# Editing a nanobody against an archaeal PRC-barrel domain-containing protein

The surface covered by the nanobody consists of two helical stretches and neighbouring loops, where aromatic side chains lie among charged ones. It belongs to an archaeal PRC-barrel domain-containing protein, and the sequence used may be one domain of it. All structures and outcomes here are computed predictions, not laboratory measurements.

Target: MAKDEPIKSKALFNKVVITNKGYRLGDVDNIIFVVQTGELIKLVLTNQSAYAINLDLEKENGKSVIPYNTIINVGDYIIVDEQKLKEKIF

Starting nanobody: EVQLVESGGGLVQPGGSLRLSCAASGRTSSIKLVGWFRQAPGQEREFVALINGKTDFTDYSDSAKGRFTISRDNAKNTVYLQMNSLKPEDTGVYFCAARSEDGSSPPYWGQGTQVTVSS

Computed backbone of the complex, before any changes:
């Protein structure tokens, strides 16, 4: 997050999550944050793609999650650094 | 517990080939995802290739795609990285890593094997 301008959490919900190489991962179902600081930690996915399933992403309550620090951009889509994501799987 | 041992590294000229092996022992039936990583001196460890042991799905970094092939031999509990058309920038220590199905265990890492591509 290079910009400190706030956004409403609902703006993230249902956004499509894709990698910077164009592979769809899924849709944002929920967010996980630290209540005391407001720090966003993870995005929870629903409707995950076959690509995302094959990566065997970390799970929260049975749903795949994306570490927030792998996100490159939040616009009409959420764009994730594919290389960094694969490195963080291990 | 799972132990991983890499082998097959060495010194090779540019354009040459090497095949790395990652032999797994211990409770290997729990392993689902195996990856290869490399680290050059003074650089961060970077992803090279992965294979999903349940689906045989494979994926590669941009630098590896087209030149490297990850594969496995379940009978030997071994994952291979075939490296062709090697370049000096491929020089580094290559590590294999494995993740269990349950995801609650930390990943297992091997000790690494040195690959040097030099004229």
């Amino acid at each position: 997050m290079a910009k400190d301008e706030p956004i409403k959490s609902k703006a993230l919900f249902n956004k499509v999550v894709i990698t910077n190489k164009g592979y769809r991962l899924g849709d944002v179902d929920n967010i996980i944050f630290v209540v005391q600081t407001g720090e966003l930690i993870k995005l929870v996915l629903t409707n995950q793609s076959a690509y995302a399933i094959n990566l065997d992403l970390e799970k929260e309550n049975g749903k795949s999650v994306i570490p927030y620090n792998t996100i490159i951009n939040v616009g009409d889509y959420i764009i994730v650094d594919e290389q960094k994501l694969k490195e963080k799987i291990f | 517990e799972v132990q991983l041992v890499e082998s097959g590294g060495g010194l090779v000229q540019p354009g040459g080939s090497l095949r790395l092996s990652c032999a797994a022992s211990g409770r290997t039936s729990s392993i689902k995802l195996v990856g290869w990583f490399r680290q050059a001196p003074g650089q961060e460890r970077e992803f090279v290739a992965l294979i999903n042991g349940k689906t045989d799905f494979t994926d590669y970094s941009d630098s590896a795609k087209g030149r490297f092939t990850i594969s496995r031999d379940n009978a030997k509990n071994t994952v291979y990285l075939q490296m062709n058309s090697l370049k000096p920038e491929d020089t580094g220590v290559y590590f294999c890593a494995a993740r269990s199905e349950d995801g609650s265990s930390p990943p297992y890492w091997g000790q690494g094997t040195q690959v040097t591509v030099s004229s």

Numbering is sequential along each chain and follows no antibody scheme. Initially, binder L33, F37, A97, R99, P107 and W109 surround target F90, while binder K32 and R99 form salt bridges with target D56. The binder's CDR2 loop meets target Y51, N54 and K86. Each design is made from and compared with the baseline, the best design so far, and its edits carry forward only if it becomes the baseline.

Design 1. With F57→V in CDR2 and R99→P in CDR3, the nanobody ranks far worse and cannot be placed reliably. Binder F57 lies against target Y51 and N54 in the baseline, and binder R99 engages target D56, I89 and F90. Valine offers less surface and proline cannot form arginine's polar bonds, so either loss could matter.

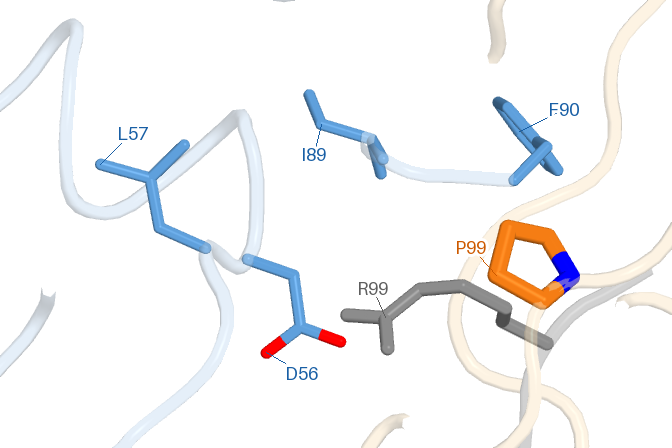
R99→P laid onto the earlier pose near target D56, I89 and F90, with the old side chain gray, the new one orange and target residues blue. Each close-up shows one of several predicted models, with close polar atoms joined by dashes; the discussion ignores those that don't recur across predictions.

Design 2. The edits G35→D, L50→I, N52→G and P107→E are predicted to diminish binding sharply. No dependable pose emerges. Binder positions 35 and 107 both border target F90, and burying carboxylates beside that ring is probably costly. Glycine also removes the side chain that hydrogen-bonds to the backbone of target N54.

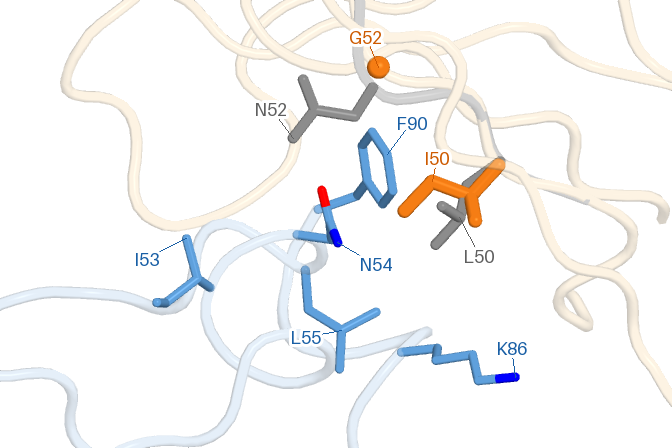
L50→I and N52→G laid onto the earlier pose near target N54, K86 and F90.

Design 3. Combining L33→I, D59→A, A97→V and P107→I gives a poorer predicted binder. The three branched side chains all still touch target F90, but binder R99 stops packing against target I89 and F90. Alanine at binder position 59 gives up a hydrogen bond to target Y51 and a salt bridge with target K86, a plausible cost.

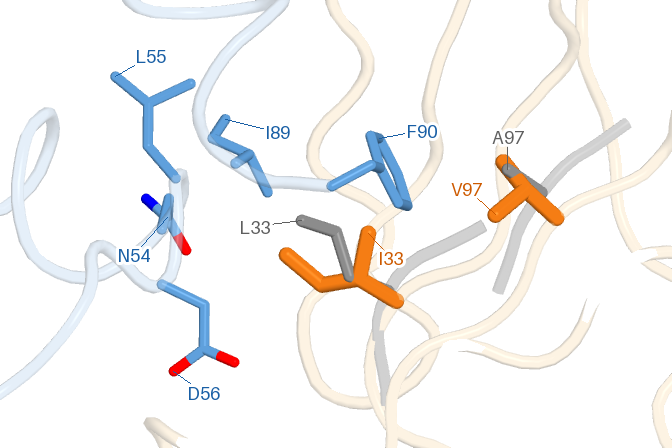
L33→I and A97→V with target D56, I89 and F90.

Design 4. The pair G35→L and R99→K ranks worse. The new leucine rests against target F90, which glycine only grazes, while binder L33 loses that contact, suggesting competition for space. Lysine keeps the salt bridge with target D56 but lacks arginine's contacts with target I89.

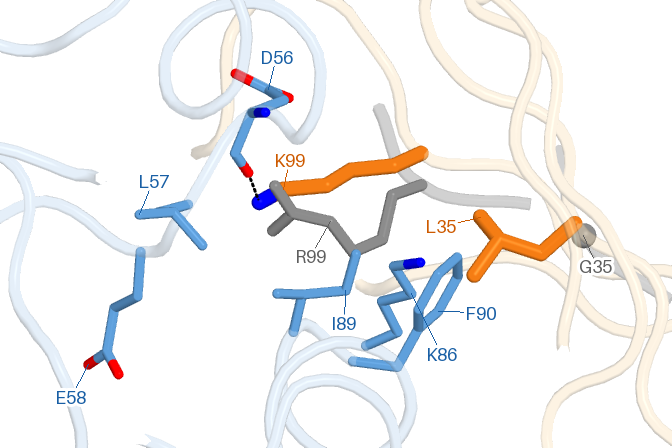
R99→K and G35→L with target D56, I89 and F90.

Design 5. A nanobody carrying V34→M, G35→L, F57→S and R99→I is much less likely to bind, by the model. Its placement is uncertain. Isoleucine cannot reproduce arginine's polar bonds to target D56 and I89, and serine probably leaves target Y51 poorly covered.

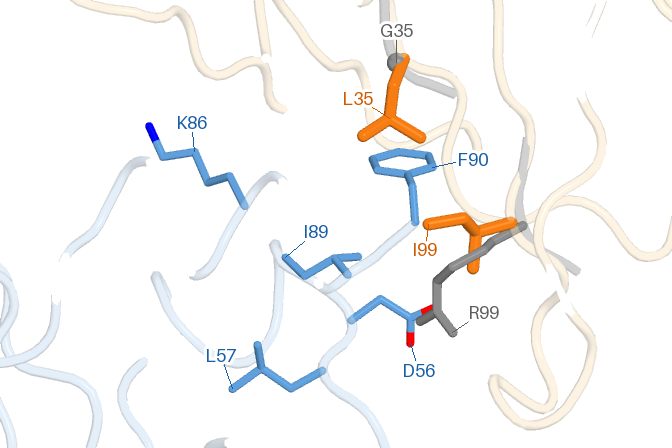
R99→I and G35→L laid onto the earlier pose near target D56, I89 and F90.

Design 6. Together, K32→E, L33→D, F57→Y and R99→Y rank far worse. The nanobody docks differently, with its positions 33, 57 and 99 meeting target Y77, D76 and G22, respectively. Both positive partners of target D56 are gone and CDR1 gains two acids, which probably disfavors the original site.

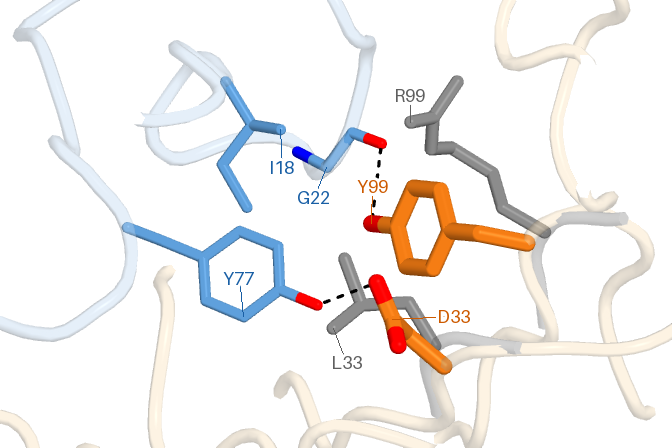
R99→Y and L33→D near target G22 and Y77, with the old binder laid onto the new pose.

Design 7. The CDR3 edits R99→K and D102→G are predicted to boost binding, and this design becomes the baseline. Lysine retains the contacts with target I89 and F90 but not arginine's bonds to target D56. That aspartate now hydrogen-bonds with the backbone of binder G102, a position previously without a stable contact. Removing a negative charge near target D56 may help, though neither edit is tested alone.

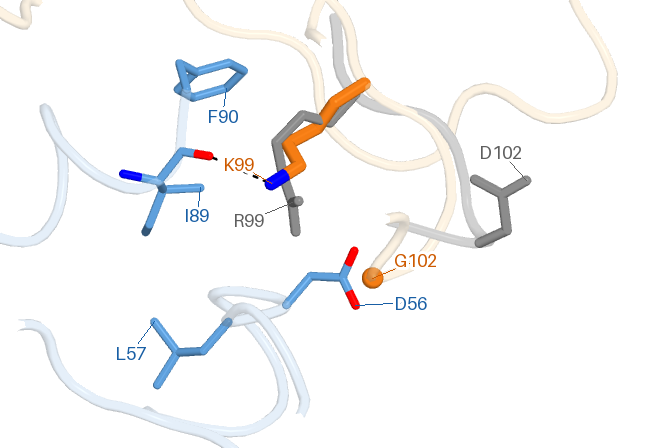
R99→K and D102→G with target D56, I89 and F90.

Design 8. Introducing N52→Y, D59→T, A97→V and G102→L yields a much poorer predicted binder, with no trustworthy pose. The edits remove the side chains that bond to target N54, Y51 and K86. Leucine may also restrict the backbone shape that lets binder G102 reach target D56.

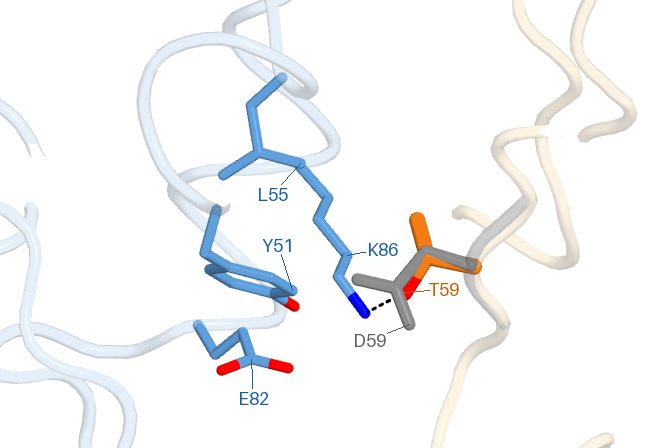
D59→T with target Y51, E82 and K86.

Design 9. With L50→F and A97→W, predicted binding is greatly diminished. The model finds no convincing placement. In the baseline, binder L50 and A97 already touch target K86 and F90, respectively, so large rings probably overfill the available space.

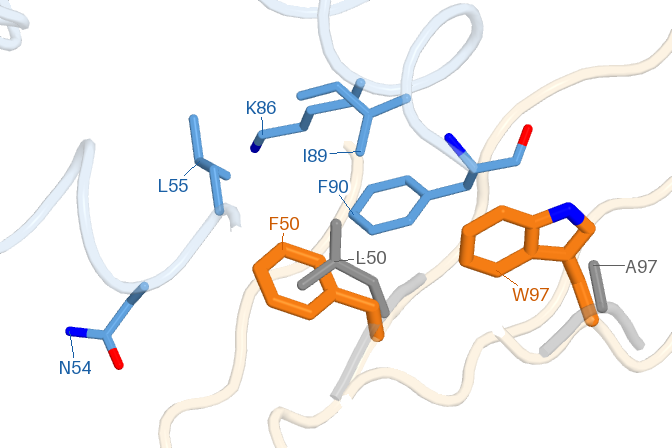
L50→F and A97→W with target K86 and F90.

Design 10. The set G35→N, N52→E, D59→Y and P107→A ranks far worse. The pose changes, taking binder E52 to target G75, D76 and I79, and binder Y59 to target N20 and I72. Losing the CDR2 bonds to target Y51, N54 and K86 may release the original orientation.

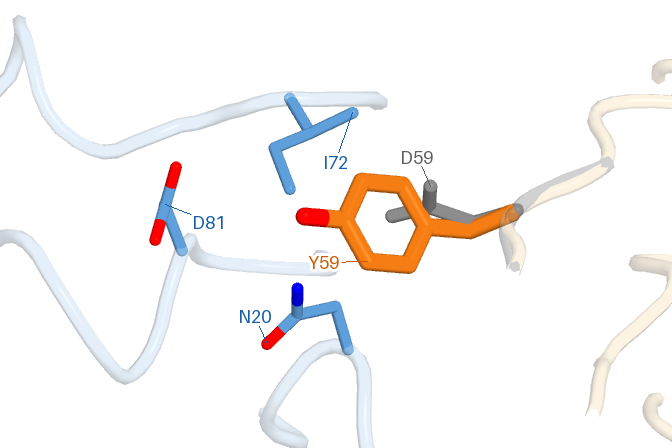
D59→Y near target N20 and I72, with the old binder laid onto the new pose.

Design 11. By the model, N52→D and K99→N make binding much less likely. Aspartate cannot donate a hydrogen bond as asparagine does, and both binder positions 52 and 55 lose their bonds to target N54. The shorter binder N99 touches target F90 but no longer reaches I89. The salt bridge from binder K32 to target D56 also disappears.

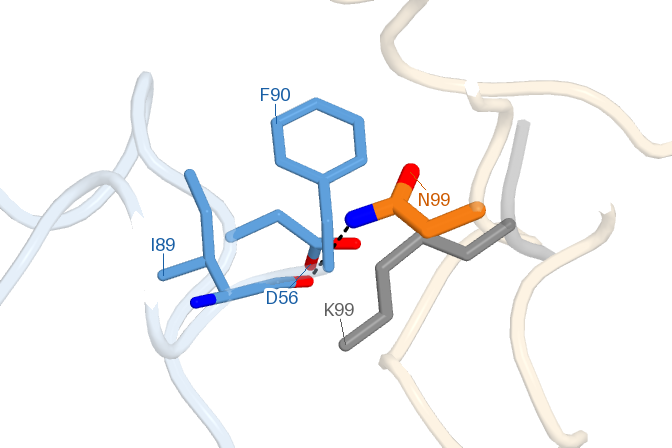
K99→N with target D56, I89 and F90.

Design 12. Applying K32→I, L33→Y, G35→S and F57→T produces a far poorer predicted binder. Its pose is unresolved. Judging from the baseline, tyrosine may crowd target F90, while threonine cannot match the ring that covers target Y51 and N54.

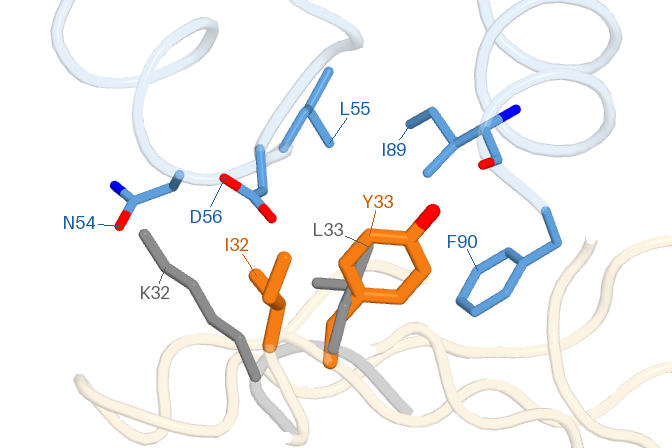
L33→Y and K32→I laid onto the earlier pose near target D56 and F90.

Design 13. The combination S30→G, K32→L, E101→R and S104→N ranks better and becomes the baseline. Binder L32 still lies against target D56, although the salt bridge is gone, and binder L33 and the G103 backbone gain contacts with that aspartate. Binder N104 adds a hydrogen bond to the backbone of target K59. Binder G30 makes no lasting contact and R101 only brushes target D56, though its positive charge may suit that acid.

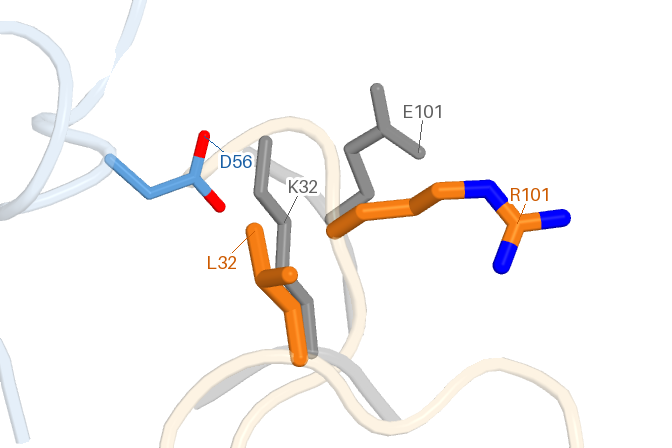
K32→L and E101→R with target D56.

Design 14. With G35→A, F57→W, S100→N and R101→H, predicted binding is about unchanged, and the baseline stays. Alanine makes fuller contact with target F90, tryptophan extends its reach to target L55, and binder L50 shifts from target K86 to F90. Binder positions 100 and 101 remain peripheral. The contacts do not explain why the added packing brings no gain.

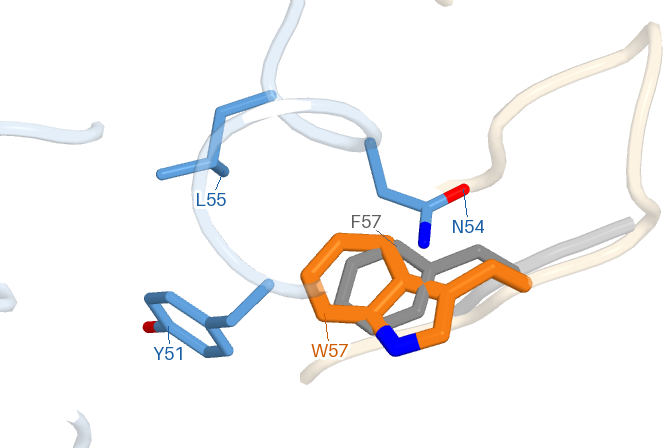
F57→W with target Y51, N54 and L55.

Design 15. The binder edits G53→L, D56→G, A97→V and P106→K give a better predicted binder, which becomes the baseline. Only position 97 consistently touches the target, meeting F90 as before. Binder L50 gains contact with that ring, binder W109 loses it, and binder K99 stops packing against target I89. Valine may fit more snugly, but it also appears in designs 3 and 8, so the cause remains unclear.

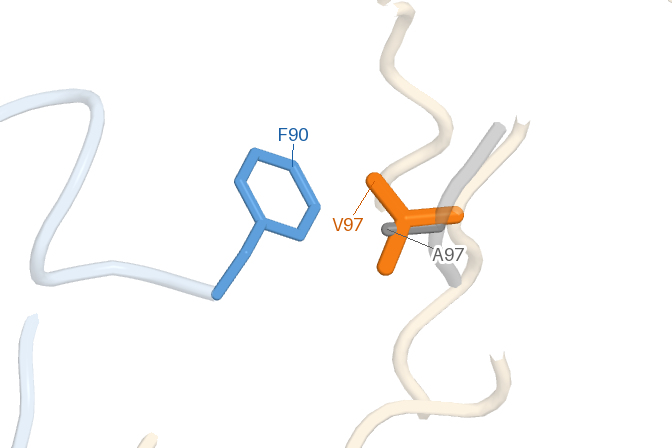
A97→V with target F90.

Design 16. The nanobody with V34→L, G35→L, N52→P and P107→A ranks far worse and has no reliable pose. Three edits reshape the surroundings of target F90, where leucine at binder position 35 may again be too bulky. Proline cannot supply asparagine's hydrogen bond to target N54.

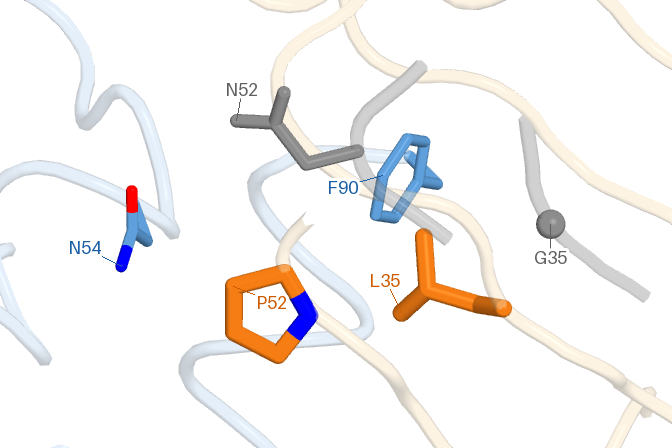
G35→L and N52→P laid onto the earlier pose near target N54 and F90.

Design 17. The edits N52→P, F57→L, G102→M and N104→M are predicted to diminish binding greatly. Binder P52 and L57 still meet target N54, but position 52 loses its hydrogen bond and position 57 leaves target Y51. Neither methionine keeps the earlier bonds to target D56 and K59. Binder L32 and L33 also release target D56, and binder K99 leaves target F90, suggesting a broadly loosened interface.

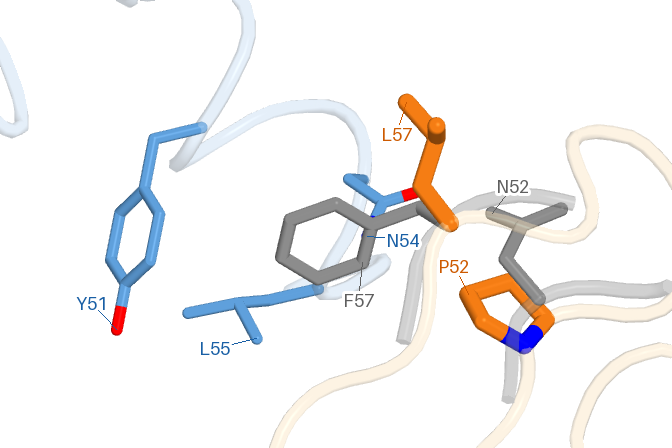
F57→L and N52→P with target Y51, N54 and L55.

The best design overall is design 15, which also carries the edits of designs 7 and 13. It ranks far better than the starting nanobody, and its interface is predicted with confidence.

Final nanobody: EVQLVESGGGLVQPGGSLRLSCAASGRTSGILLVGWFRQAPGQEREFVALINLKTGFTDYSDSAKGRFTISRDNAKNTVYLQMNSLKPEDTGVYFCVAKSRGGNSKPYWGQGTQVTVSS

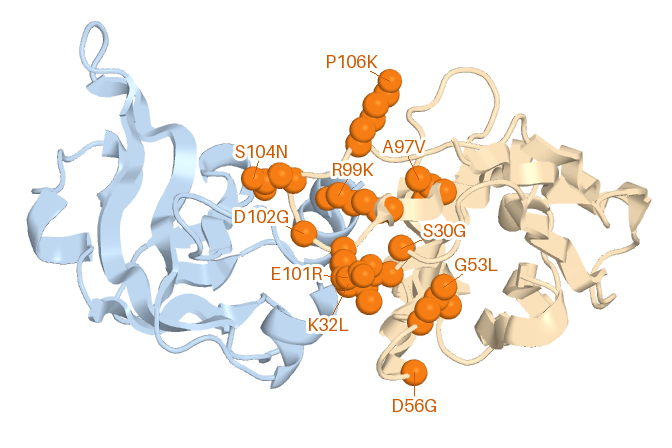
The whole final complex, with the target pale blue, the binder pale orange and side chains that differ from the start as orange spheres.

The predictions favor a closely fitted, largely nonpolar pocket around target F90, formed by binder L33, F37, L50, V97, K99 and P107. Binder position 99 suits a long, positive side chain that can reach the backbone of target I89, and position 35 suits glycine or alanine. At target D56, the favored arrangement needs no salt bridge: binder L32 and L33 provide packing and the G102 and G103 backbones provide hydrogen bonds, while binder N104 holds nearby target K59.

In CDR2, the predictions favor binder N52 and T55 bonding to target N54, phenylalanine or tryptophan at binder position 57 over target Y51, and binder D59 pairing with target Y51 and K86. In the binder framework, F47 lies along target Q83, K86 and E87, and D62 pairs with target K21, though neither is tested by an edit. Because edits always come in groups, these preferences are inferences. With that limit, the predictions argue against acids or much larger side chains around target F90, against smaller side chains at binder positions 57 and 99 than those above, and against replacing binder N52, D59 or G102.